# Shaping an antibody Fv against a 6-phosphogluconate dehydrogenase domain

Target, a 6-phosphogluconate dehydrogenase NADP-binding domain-containing protein from Mesangiospermae (possibly one domain of it): MAVTRIGLAGLAVMGQNLALNIAEKGFPISVYNRTTSKVDETVQRAKVEGNLPVYGFHDPASFVNSIQKPRVVIMLVKAGAPVDQTIGNSCSTLGAG

Starting Fv: VH: EVQLVESGGGLVQPGGSLRLSCAASGYTYNIPNINWVRQAPGKGLEWVGRINLFNGETQYSGKFKGRFTISADTSKNTAYLQMNSLRAEDTAVYYCARLLIGESGASTVWGQGTLVTVSS VL: DIQMTQSPSSLSASVGDRVTITCRSSQSLLTSYGINYLEWYQQKPGKAPKLLIYKASSLQSGVPSRFSGSGSGTDFTLTISSLQPEDFATYYCFQRSPDSLTFGQGTKVEIK

Co-folded model of the target and the binder:
Amino acid sequence: MAVTRIGLAGLAVMGQNLALNIAEKGFPISVYNRTTSKVDETVQRAKVEGNLPVYGFHDPASFVNSIQKPRVVIMLVKAGAPVDQTIGNSCSTLGAG
Amino acid sequence: EVQLVESGGGLVQPGGSLRLSCAASGYTYNIPNINWVRQAPGKGLEWVGRINLFNGETQYSGKFKGRFTISADTSKNTAYLQMNSLRAEDTAVYYCARLLIGESGASTVWGQGTLVTVSS
Amino acid sequence: DIQMTQSPSSLSASVGDRVTITCRSSQSLLTSYGINYLEWYQQKPGKAPKLLIYKASSLQSGVPSRFSGSGSGTDFTLTISSLQPEDFATYYCFQRSPDSLTFGQGTKVEIK
């Protein structure tokens, strides 16, 4: 069941901090990273630092399906095919910088 | 600014029940979670539990499992602590608190506390 | 739940003294990503607690620099480098984990 209206992919330090800041402002957020330990780390930080509504996903399909349409995803990764097609096909995306 | 106000404290007999409220105000955005913390007279602080206001998930200190229930009404930005089967040792000031920390500092907010006295 | 044990339970000291309070956790508080989620609170009679230190060693904004925190893993220390009259209070360590939040039992600091 979709529980968020926004997602964020790319969970280096800046991505994690941005996801937590968005959740702190009252916006539940779905997060995804190809390296799944970064997803788990982000969810643990959210729980510990404020019990924040951050929802982690280990694959692109479940990540996209967790976000209500019309889907908005912040992308903090280099653009390209590896990240790419499932998210791009189903979501409006916002790139880094 | 964010403010938290507890209410509902008072005198209750052992075995009785009481529901405390924690009303949040001053938010530009929805509050993400509420913690309940208590302090018996002359004693230390004890974390009771918390609720995530977005998904309703609760978590309790193992000490309070089973007798205390935390709930919320998100339309009112209010959390509740339902206390049942009260005992004399539950006499305490009960605080609600936002216990948020981040990269550039903590954003902690505490209520003024509400006193619960369990006595015959 | 993680147990938090403070030492001493109380102490008396003079203005200007260096004061050290310790806190030991029953499990390591150091996360896999390098953060120790340990806080120090000050509480004066009749008031809600005030945060002094978060993430073991970070000084909260507005807190005097005579307060400092140190330690990692299971052993943590709050230091007051030169005790002031307004530092008469009870001090609590506090841990955060995914499964629980826990206060230490407190350390009462009395000015001689």
């Amino acid at each position: 069941m979709a529980v968020t209206r926004i997602g964020l992919a790319g969970l280096a330090v800046m991505g994690q901090n941005l996801a937590l800041n968005i959740a702190e402002k009252g916006f539940p957020i779905s997060v995804y990273n190809r390296t799944t330990s970064k997803v788990d780390e982000t969810v643990q930080r959210a729980k510990v630092e404020g019990n924040l509504p951050v929802y982690g996903f280990h694959d692109p399909a479940s990540f996209v399906n967790s976000i209500q349409k019309p889907r908005v995803v912040i992308m903090l990764v280099k653009a390209g095919a590896p990240v790419d097609q499932t998210i791009g096909n189903s979501c409006s995306t916002l790139g880094a910088g | 600014e964010v403010q938290l106000v507890e209410s509902g404290g008072g005198l209750v007999q052992p075995g009785g029940s009481l529901r405390l409220s924690c009303a949040a105000s001053g938010y530009t955005y929805n509050i993400p979670n509420i913690n309940w913390v208590r302090q018996a007279p002359g004693k230390g602080l004890e974390w009771v539990g918390r609720i995530n206001l977005f998904n309703g998930e609760t978590q309790y200190s193992g000490k309070f499992k089973g007798r205390f229930t935390i709930s919320a009404d998100t339309s009112k930005n209010t959390a509740y602590l339902q206390m049942n089967s009260l005992r004399a040792e539950d006499t305490a000031v009960y605080y609600c608190a936002r216990l948020l920390i981040g990269e550039s500092g903590a954003s902690t907010v505490w209520g003024q506390g509400t006193l619960v006295t369990v006595s015959s | 739940d993680i147990q938090m044990t403070q030492s001493p339970s109380s102490l008396s000291a003079s203005v200007g003294d260096r004061v050290t309070i310790t806190c030991r956790s029953s499990q390591s508080l150091l996360t896999s990503y390098g953060i120790n989620y340990l806080e120090w609170y000050q509480q004066k009679p009749g008031k809600a607690p005030k945060l002094l230190i978060y993430k073991a060693s970070s000084l909260q904004s507005g807190v005097p620099s005579r307060f400092s925190g140190s330690g990692s893993g299971t052993d943590f220390t709050l230091t007051i480098s030169s005790l002031q009259p307004e530092d008469f209070a009870t001090y609590y360590c506090f841990q955060r984990s995914p499964d629980s939040l826990t206060f230490g039992q407190g350390t009462k600091v009395e000015i001689k």

The site spans two helical stretches, Asn17 to Lys25 and Glu41 to Glu49, nearby loops, and Tyr55 on a strand. It mixes charged side chains, hydrophobic patches and accessible backbone.

Binder residues are marked VH or VL, and all others are the target's. Numbering is sequential along each chain. All structures and binding outcomes here are computed, and none is measured.

## Variant 1

VH asparagine 33 to isoleucine and asparagine 55 to glutamate replace hydrogen-bond partners of the Gly50 backbone and Tyr55. VL threonine 31 to serine changes a residue grazing Gln44, and VL tyrosine 37 to phenylalanine alters a ring that packs against Val48 and hydrogen-bonds to Glu49. Is this a gain, a loss or neutral for binding?

Prediction: A large loss. No reliable pose emerges, so lost hydrogen bonds are only a possible cause. The starting design remains the parent sequence, the best so far.

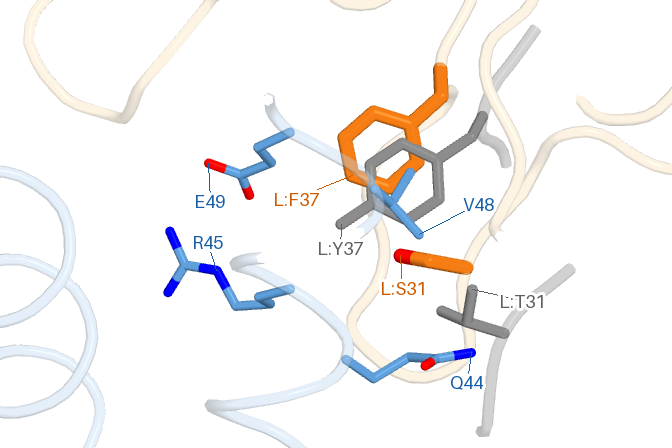
VL tyrosine 37 to phenylalanine and threonine 31 to serine, with old side chains gray, new ones orange, and target Gln44, Val48 and Glu49 blue. Here and below, any dashes link polar atoms that lie close in one sampled model; only those that persist from model to model count as bonds in the text.

## Variant 2

VH takes tyrosine 29 to aspartate, asparagine 33 to leucine, leucine 100 to tyrosine and isoleucine 101 to asparagine. The originals touch, respectively, Lys25 and Phe27, Gly50 and Asn51, Glu24 and Leu52, and Glu49. Is the binder likely to become stickier?

Prediction: No, likely less sticky. VH Tyr100 adds a hydrogen bond to Glu24, but VH Asp29 loses the aromatic packing and VH Leu33 the Gly50 hydrogen bond, which may outweigh it.

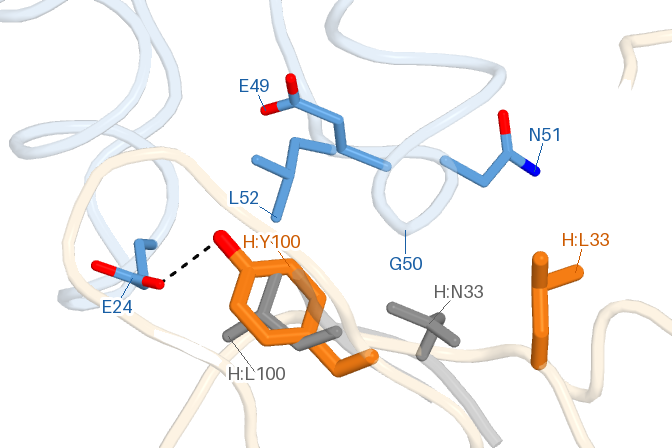
VH leucine 100 to tyrosine and asparagine 33 to leucine, near Glu24, Gly50 and Leu52.

## Variant 3

VH asparagine 55 to aspartate changes Tyr55's partner, and VL proline 98 to valine a contact with Gln44 and Val48. VH glutamate 57 to aspartate and VL isoleucine 35 to threonine replace residues with little or no contact. Is this likely to harm binding?

Prediction: No, likely beneficial, and this becomes the parent sequence. VH Asp57 forms a salt bridge with Lys47, while VL Val98 rests against Lys47 and Gln44. VH Asp55 keeps the Tyr55 bond and reaches Met1. Engaging Lys47 through both charge and packing plausibly helps.

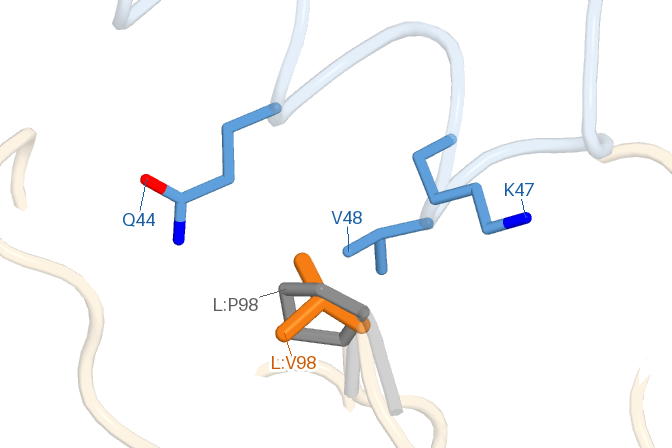
VL proline 98 to valine, near Gln44, Lys47 and Val48.

## Variant 4

VH leucine 100 to isoleucine changes a residue now against Gly50. VH asparagine 30 to lysine, VH glycine 102 to threonine and VL leucine 101 to tyrosine replace residues with marginal contact at most. Does this strengthen or weaken the complex?

Prediction: It strengthens it, and all four substitutions carry forward. VL Tyr101 hydrogen-bonds to the Val48 backbone, which a leucine side chain cannot do. VH Ile100 meets Glu24 and Leu52, and VH Arg98 gains a salt bridge to Glu24. These may outweigh the lost bridge between VL Lys55 and Glu49.

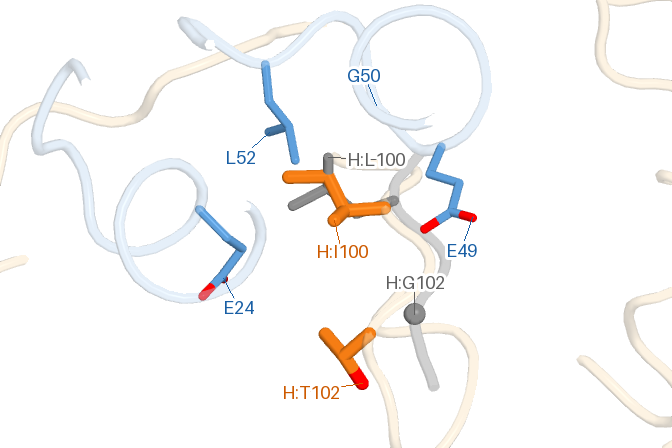
VH leucine 100 to isoleucine and glycine 102 to threonine, near Glu24, Glu49 and Leu52.

## Variant 5

VH leucine 53 to methionine, glycine 105 to lysine and threonine 108 to phenylalanine join VL threonine 35 to isoleucine. None of the originals steadily touches the target. Is it true that binding would be unaffected?

Prediction: Yes, essentially unaffected, so the parent sequence stays. The new residues make no lasting contact either. VH Gln59 gains a hydrogen bond to Asn51, perhaps offsetting lost bonds to the Val48 and Glu49 backbone.

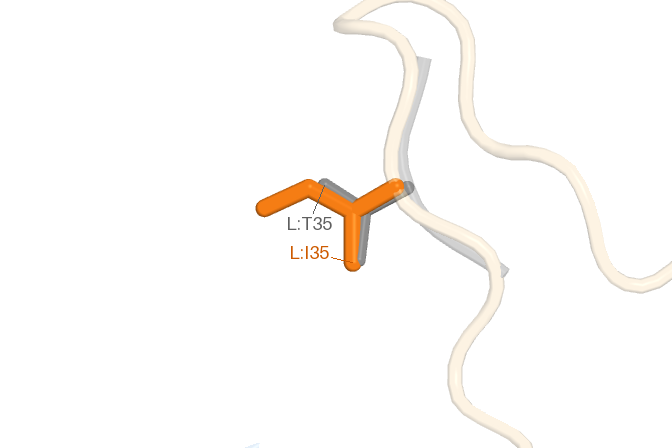
VL threonine 35 to isoleucine, with no target residue near enough to draw.

## Variant 6

VH proline 32 to serine and aspartate 57 to serine replace a contact with Glu24 and Leu52 and the bridge to Lys47. VL tyrosine 37 to glutamate and lysine 55 to arginine change the ring on Val48 and Glu49 and a charge near Arg45. Gain, loss or neutral?

Prediction: A loss. VL Arg55 pairs with Glu49, but VL Glu37 retains only Val48, and the Lys47 bridge disappears. VH Ser32 shifts to Pro53. An acid probably makes a poor neighbor for Glu49.

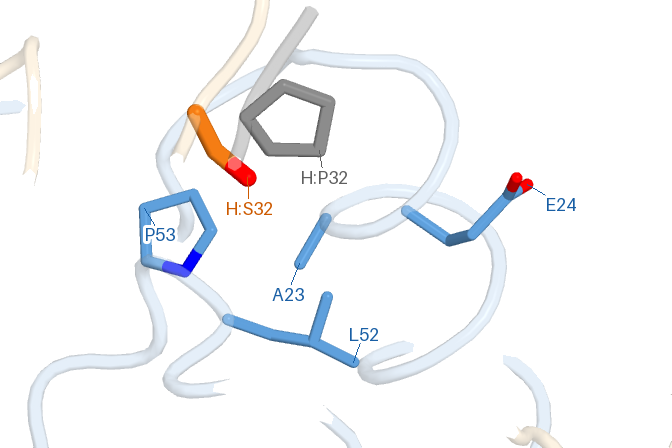
VH proline 32 to serine, near Glu24, Leu52 and Pro53.

## Variant 7

VH tyrosine 29 to glutamate replaces the ring on Lys25 and Phe27. VH proline 32 to alanine and isoleucine 100 to valine trim residues against Glu24 and Leu52. VL arginine 96 to phenylalanine replaces a hydrogen-bond donor to the Val48 and Glu49 backbone. Is a stickier binder likely?

Prediction: No, likely far less sticky. VH Ala32 and Val100 only brush the target, VH Glu29 loses Phe27, and VL Phe96 touches Val48 without hydrogen bonding. Looser packing and lost backbone bonds probably both contribute.

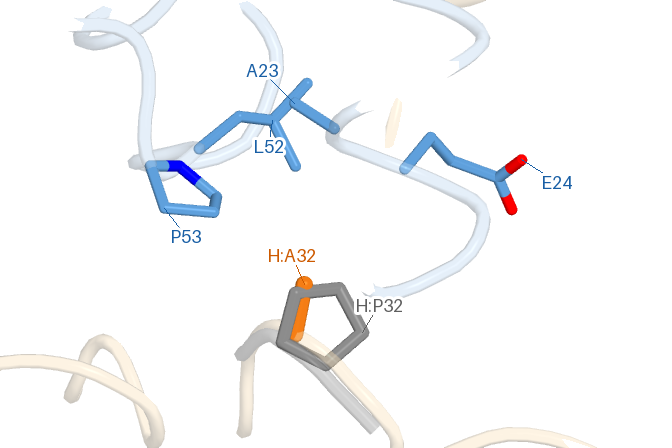
VH proline 32 to alanine, near Ala23, Glu24, Leu52 and Pro53.

## Variant 8

VH asparagine 33 to glutamate changes a Gly50 contact, and VH phenylalanine 54 to asparagine a ring on Gly26, Pro28 and Pro53. VL tyrosine 37 to isoleucine and tyrosine 101 to aspartate replace hydrogen-bond partners of Glu49 and Val48. Is this likely to be harmful?

Prediction: Yes, likely very harmful. The Fv docks differently, with VH Glu33 and VL Asp101 at Arg34 and VH Asn54 near Leu76. This suggests too few anchors remain for the original site.

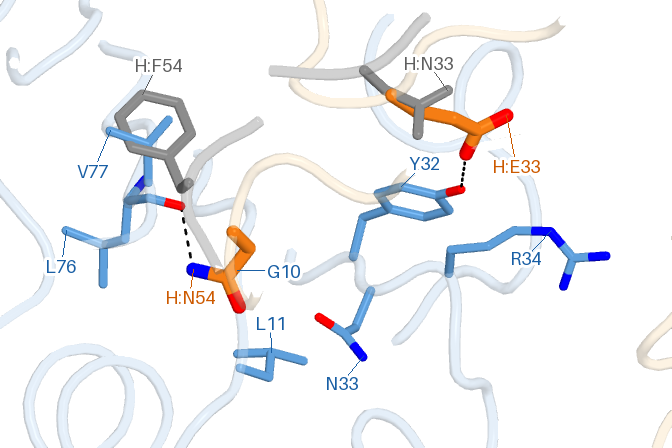
VH phenylalanine 54 to asparagine and asparagine 33 to glutamate near Gly10, Arg34 and Leu76, with the old binder overlaid on the new pose.

## Variant 9

VH tyrosine 29 to aspartate replaces the ring on Lys25 and Phe27. VH arginine 50 to glycine and aspartate 57 to serine replace partners of Lys47, and VL tyrosine 37 to isoleucine a partner of Val48 and Glu49. Does the complex strengthen or weaken?

Prediction: It weakens. The new VH residues hardly reach the target, and VL Ile37 keeps only Val48. New hydrogen bonds elsewhere, to Gln44 and the Lys47 backbone, apparently cannot compensate.

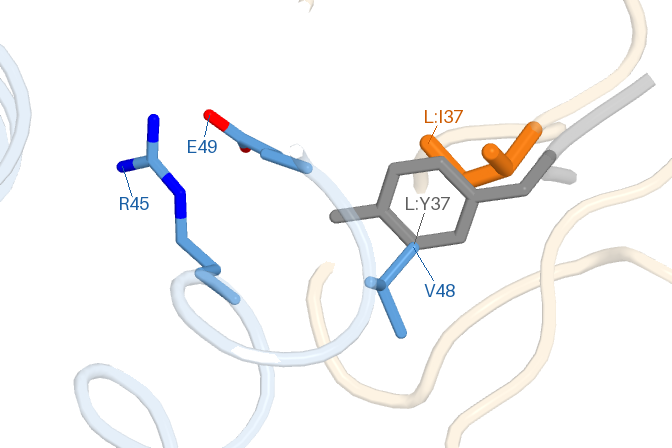
VL tyrosine 37 to isoleucine, near Arg45, Val48 and Glu49.

## Variant 10

VH tyrosine 27 to leucine changes a noncontacting residue, and VH phenylalanine 54 to methionine the ring on Pro28 and Pro53. VL tyrosine 37 to isoleucine and tyrosine 101 to arginine replace partners of Glu49 and Val48. Would binding be unaffected?

Prediction: No, it would drop sharply. VL Arg101 bonds to the Lys47 backbone instead, VL Ile37 loses Glu49, and VH Met54 finds no stable contact. A flat ring may suit the target's prolines better than a flexible chain.

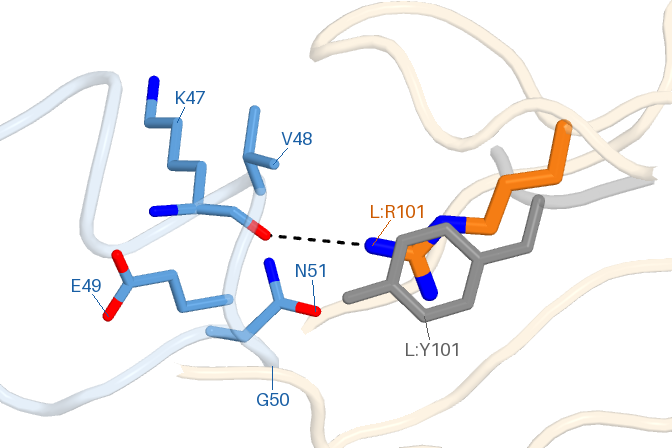
VL tyrosine 101 to arginine, near Lys47, Val48 and Asn51.

## Variant 11

VH isoleucine 34 to methionine, glycine 105 to lysine and serine 107 to glutamate accompany VL serine 58 to asparagine. None of the originals holds a target contact. Is this a gain, a loss or neutral?

Prediction: A gain, giving a new parent sequence. VH Lys105 forms a salt bridge with Glu24, and VH Ser104 hydrogen-bonds to Asn21. These seem to outweigh like charges, with VH Lys105 near Lys25 and VH Glu107 near Glu24. The same lysine makes no steady contact in variant 5, so its value probably depends on the accompanying substitutions.

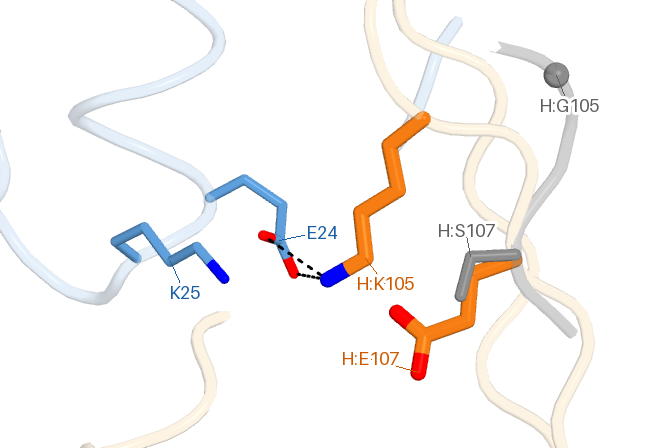
VH glycine 105 to lysine and serine 107 to glutamate near Glu24 and Lys25, with the old binder overlaid on the new pose.

## Variant 12

VH tyrosine 29 to alanine, aspartate 55 to serine and aspartate 57 to glutamate join VL tyrosine 101 to proline. The originals bond to Glu24, Tyr55, Lys47 and Val48, respectively. Is this likely to make the binder stickier?

Prediction: No, likely much less sticky. Each of those bonds disappears. VH Glu57 keeps its charge yet misses Lys47, as in the starting design, suggesting that side-chain length matters there.

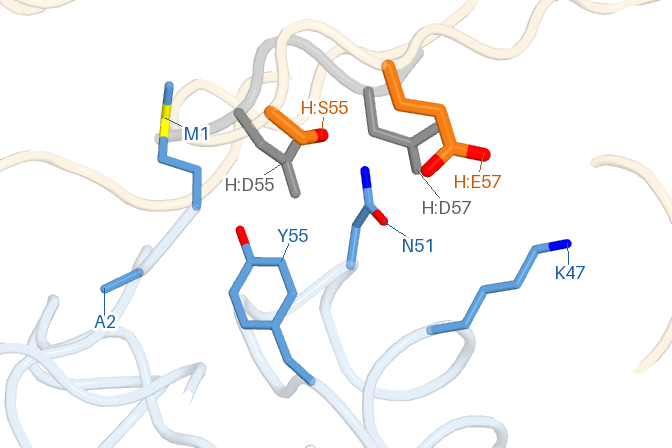
VH aspartate 55 to serine and aspartate 57 to glutamate, near Met1, Lys47 and Tyr55.

## Variant 13

VH tyrosine 29 to leucine and lysine 105 to asparagine replace partners of Glu24, and VH aspartate 55 to glycine a partner of Tyr55. VL tyrosine 33 to glutamine replaces a ring across Glu41, Gln44 and Arg45. Is harm to binding likely?

Prediction: Yes, likely harmful. VH Leu29 touches Phe27, and VH Asn105 hydrogen-bonds to Glu24 in place of a salt bridge. The Tyr55 bond and Lys47 bridge vanish, and VL Gln33 misses Gln44. These losses probably add up.

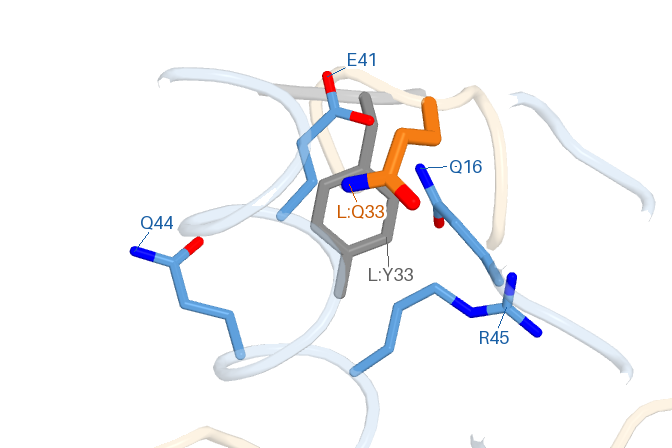
VL tyrosine 33 to glutamine, near Glu41, Gln44 and Arg45.

## Variant 14

VH lysine 30 to proline, aspartate 57 to tryptophan and isoleucine 100 to glutamine change residues that graze Gly26, bridge to Lys47 and touch Glu24, respectively. VL tyrosine 101 to proline replaces a Val48 backbone partner. Does this strengthen or weaken the complex?

Prediction: It weakens it greatly. VH Trp57 lies against Lys47 and Asn51 without pairing charges, VH Gln100 still touches Glu24, and neither proline engages the target. Added bulk seems unable to replace the polar bonds.

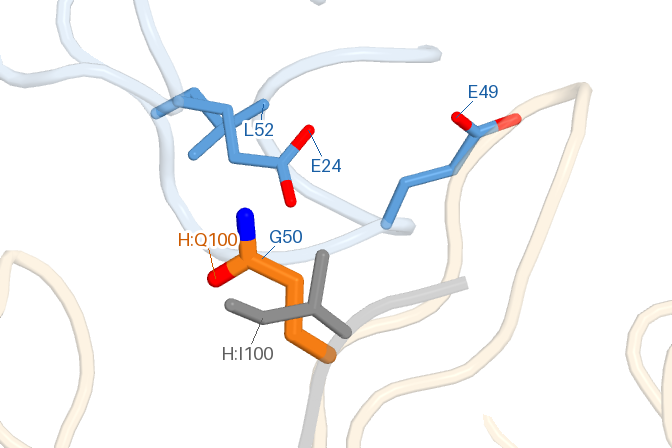
VH isoleucine 100 to glutamine, near Glu24, Glu49 and Leu52.

## Variant 15

VH asparagine 33 to arginine and phenylalanine 54 to tryptophan enlarge Gly50's partner and the ring on Gly26, Pro28 and Pro53. VL tyrosine 37 to phenylalanine and tyrosine 101 to leucine replace residues bonded to Glu49 and Val48. Would this leave binding unaffected?

Prediction: No, it would fall steeply. VH Arg33 keeps the Gly50 bond, but VH Trp54 retains only Pro28. VL Phe37 packs without hydrogen bonding, and VL Leu101 loses contact. The tyrosine hydroxyls probably matter, though neither is tested alone.

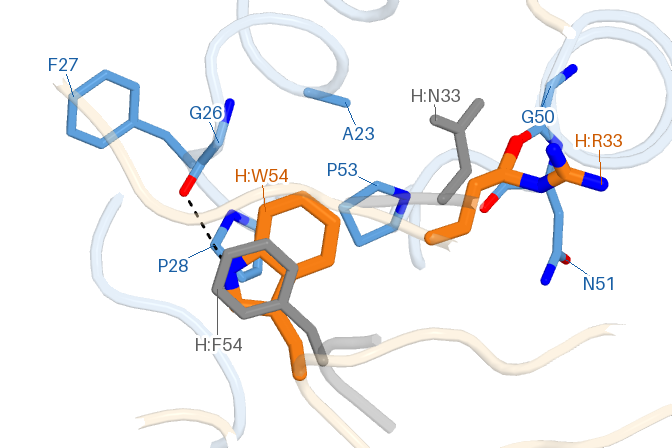
VH phenylalanine 54 to tryptophan and asparagine 33 to arginine, near Pro28, Gly50 and Pro53.

## Variant 16

VH tyrosine 29 to arginine replaces the ring at Glu24 and Lys25, and VH isoleucine 101 to asparagine a backbone partner of Glu49. VH glutamine 59 to tryptophan and leucine 99 to arginine change residues skimming the stretch from Lys47 to Asn51. Gain, loss or neutral?

Prediction: A large loss. VH Arg29 moves to Phe27, VH Trp59 meets Asn51, and VH Asn101 keeps the backbone bond. Losing the tyrosine may contribute, but the contacts do not fully explain so large a drop.

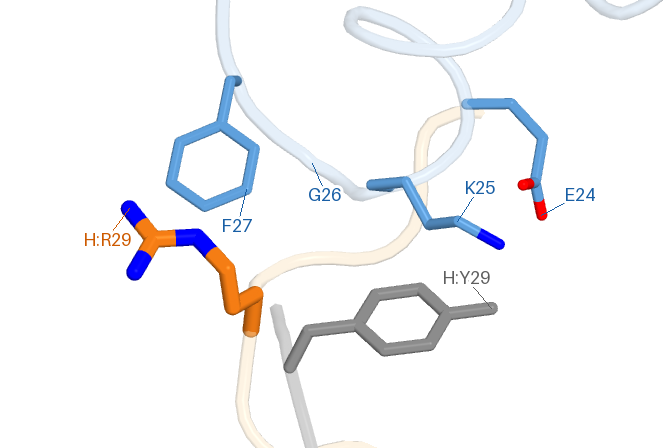
VH tyrosine 29 to arginine, near Glu24, Lys25 and Phe27.

## Variant 17

VH tyrosine 29 to asparagine, VH aspartate 55 to glutamate and VL tyrosine 37 to asparagine replace hydrogen-bond partners of Glu24, Tyr55 and Glu49. VL lysine 55 to valine changes a residue grazing Glu49. Is the binder likely to be stickier?

Prediction: No, likely far less sticky. VH Glu55 touches Tyr55 and VL Asn37 touches Val48, but none of those hydrogen bonds survives. Polarity without suitable reach appears insufficient.

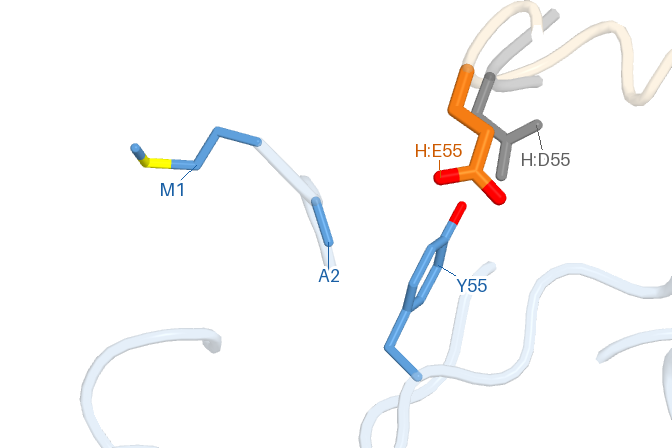
VH aspartate 55 to glutamate, near Met1, Ala2 and Tyr55.

## What this target wants from a binder

Variant 11, which also carries the substitutions of variants 3 and 4, is best overall and is predicted to bind far better than the starting design.

Its sequence: VH: EVQLVESGGGLVQPGGSLRLSCAASGYTYKIPNMNWVRQAPGKGLEWVGRINLFDGDTQYSGKFKGRFTISADTSKNTAYLQMNSLRAEDTAVYYCARLIITESKAETVWGQGTLVTVSS VL: DIQMTQSPSSLSASVGDRVTITCRSSQSLLTSYGTNYLEWYQQKPGKAPKLLIYKASNLQSGVPSRFSGSGSGTDFTLTISSLQPEDFATYYCFQRSVDSYTFGQGTKVEIK

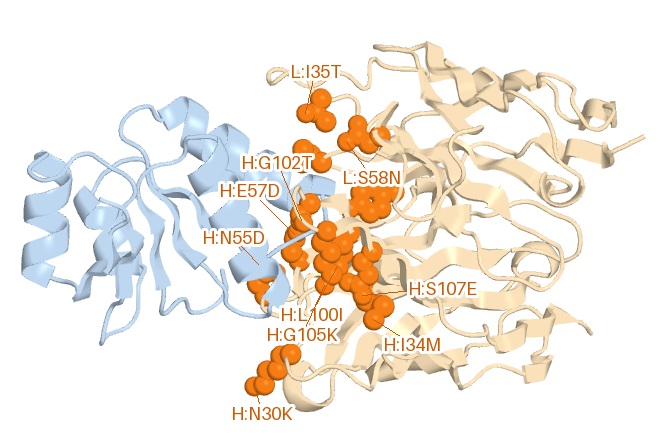
The final complex, with the target pale blue, the binder pale orange and side chains that differ from the start as orange spheres.

The predictions favor hydrogen-bond donors around Val48 to Gly50: VL Tyr37 for Glu49, and VL Arg96, VL Tyr101 and VH Asn33 for the backbone. They favor aromatic packing from VH Tyr29 on Lys25, VH Phe54 on Pro28 and Pro53, and VL Tyr33 along Glu41 to Arg45, with VH Pro32 and Ile100 filling space beside Glu24.

They also favor short acids at VH 55 and 57, facing Tyr55 and Lys47, and positive side chains at VH 98 and, in a suitable context, VH 105, facing Glu24.

They disfavor replacing VH Tyr29, VH Phe54 or VL Tyr37, removing bonded hydroxyls, and trading salt bridges for bulk. Because substitutions always come in groups, each single-position preference remains an inference.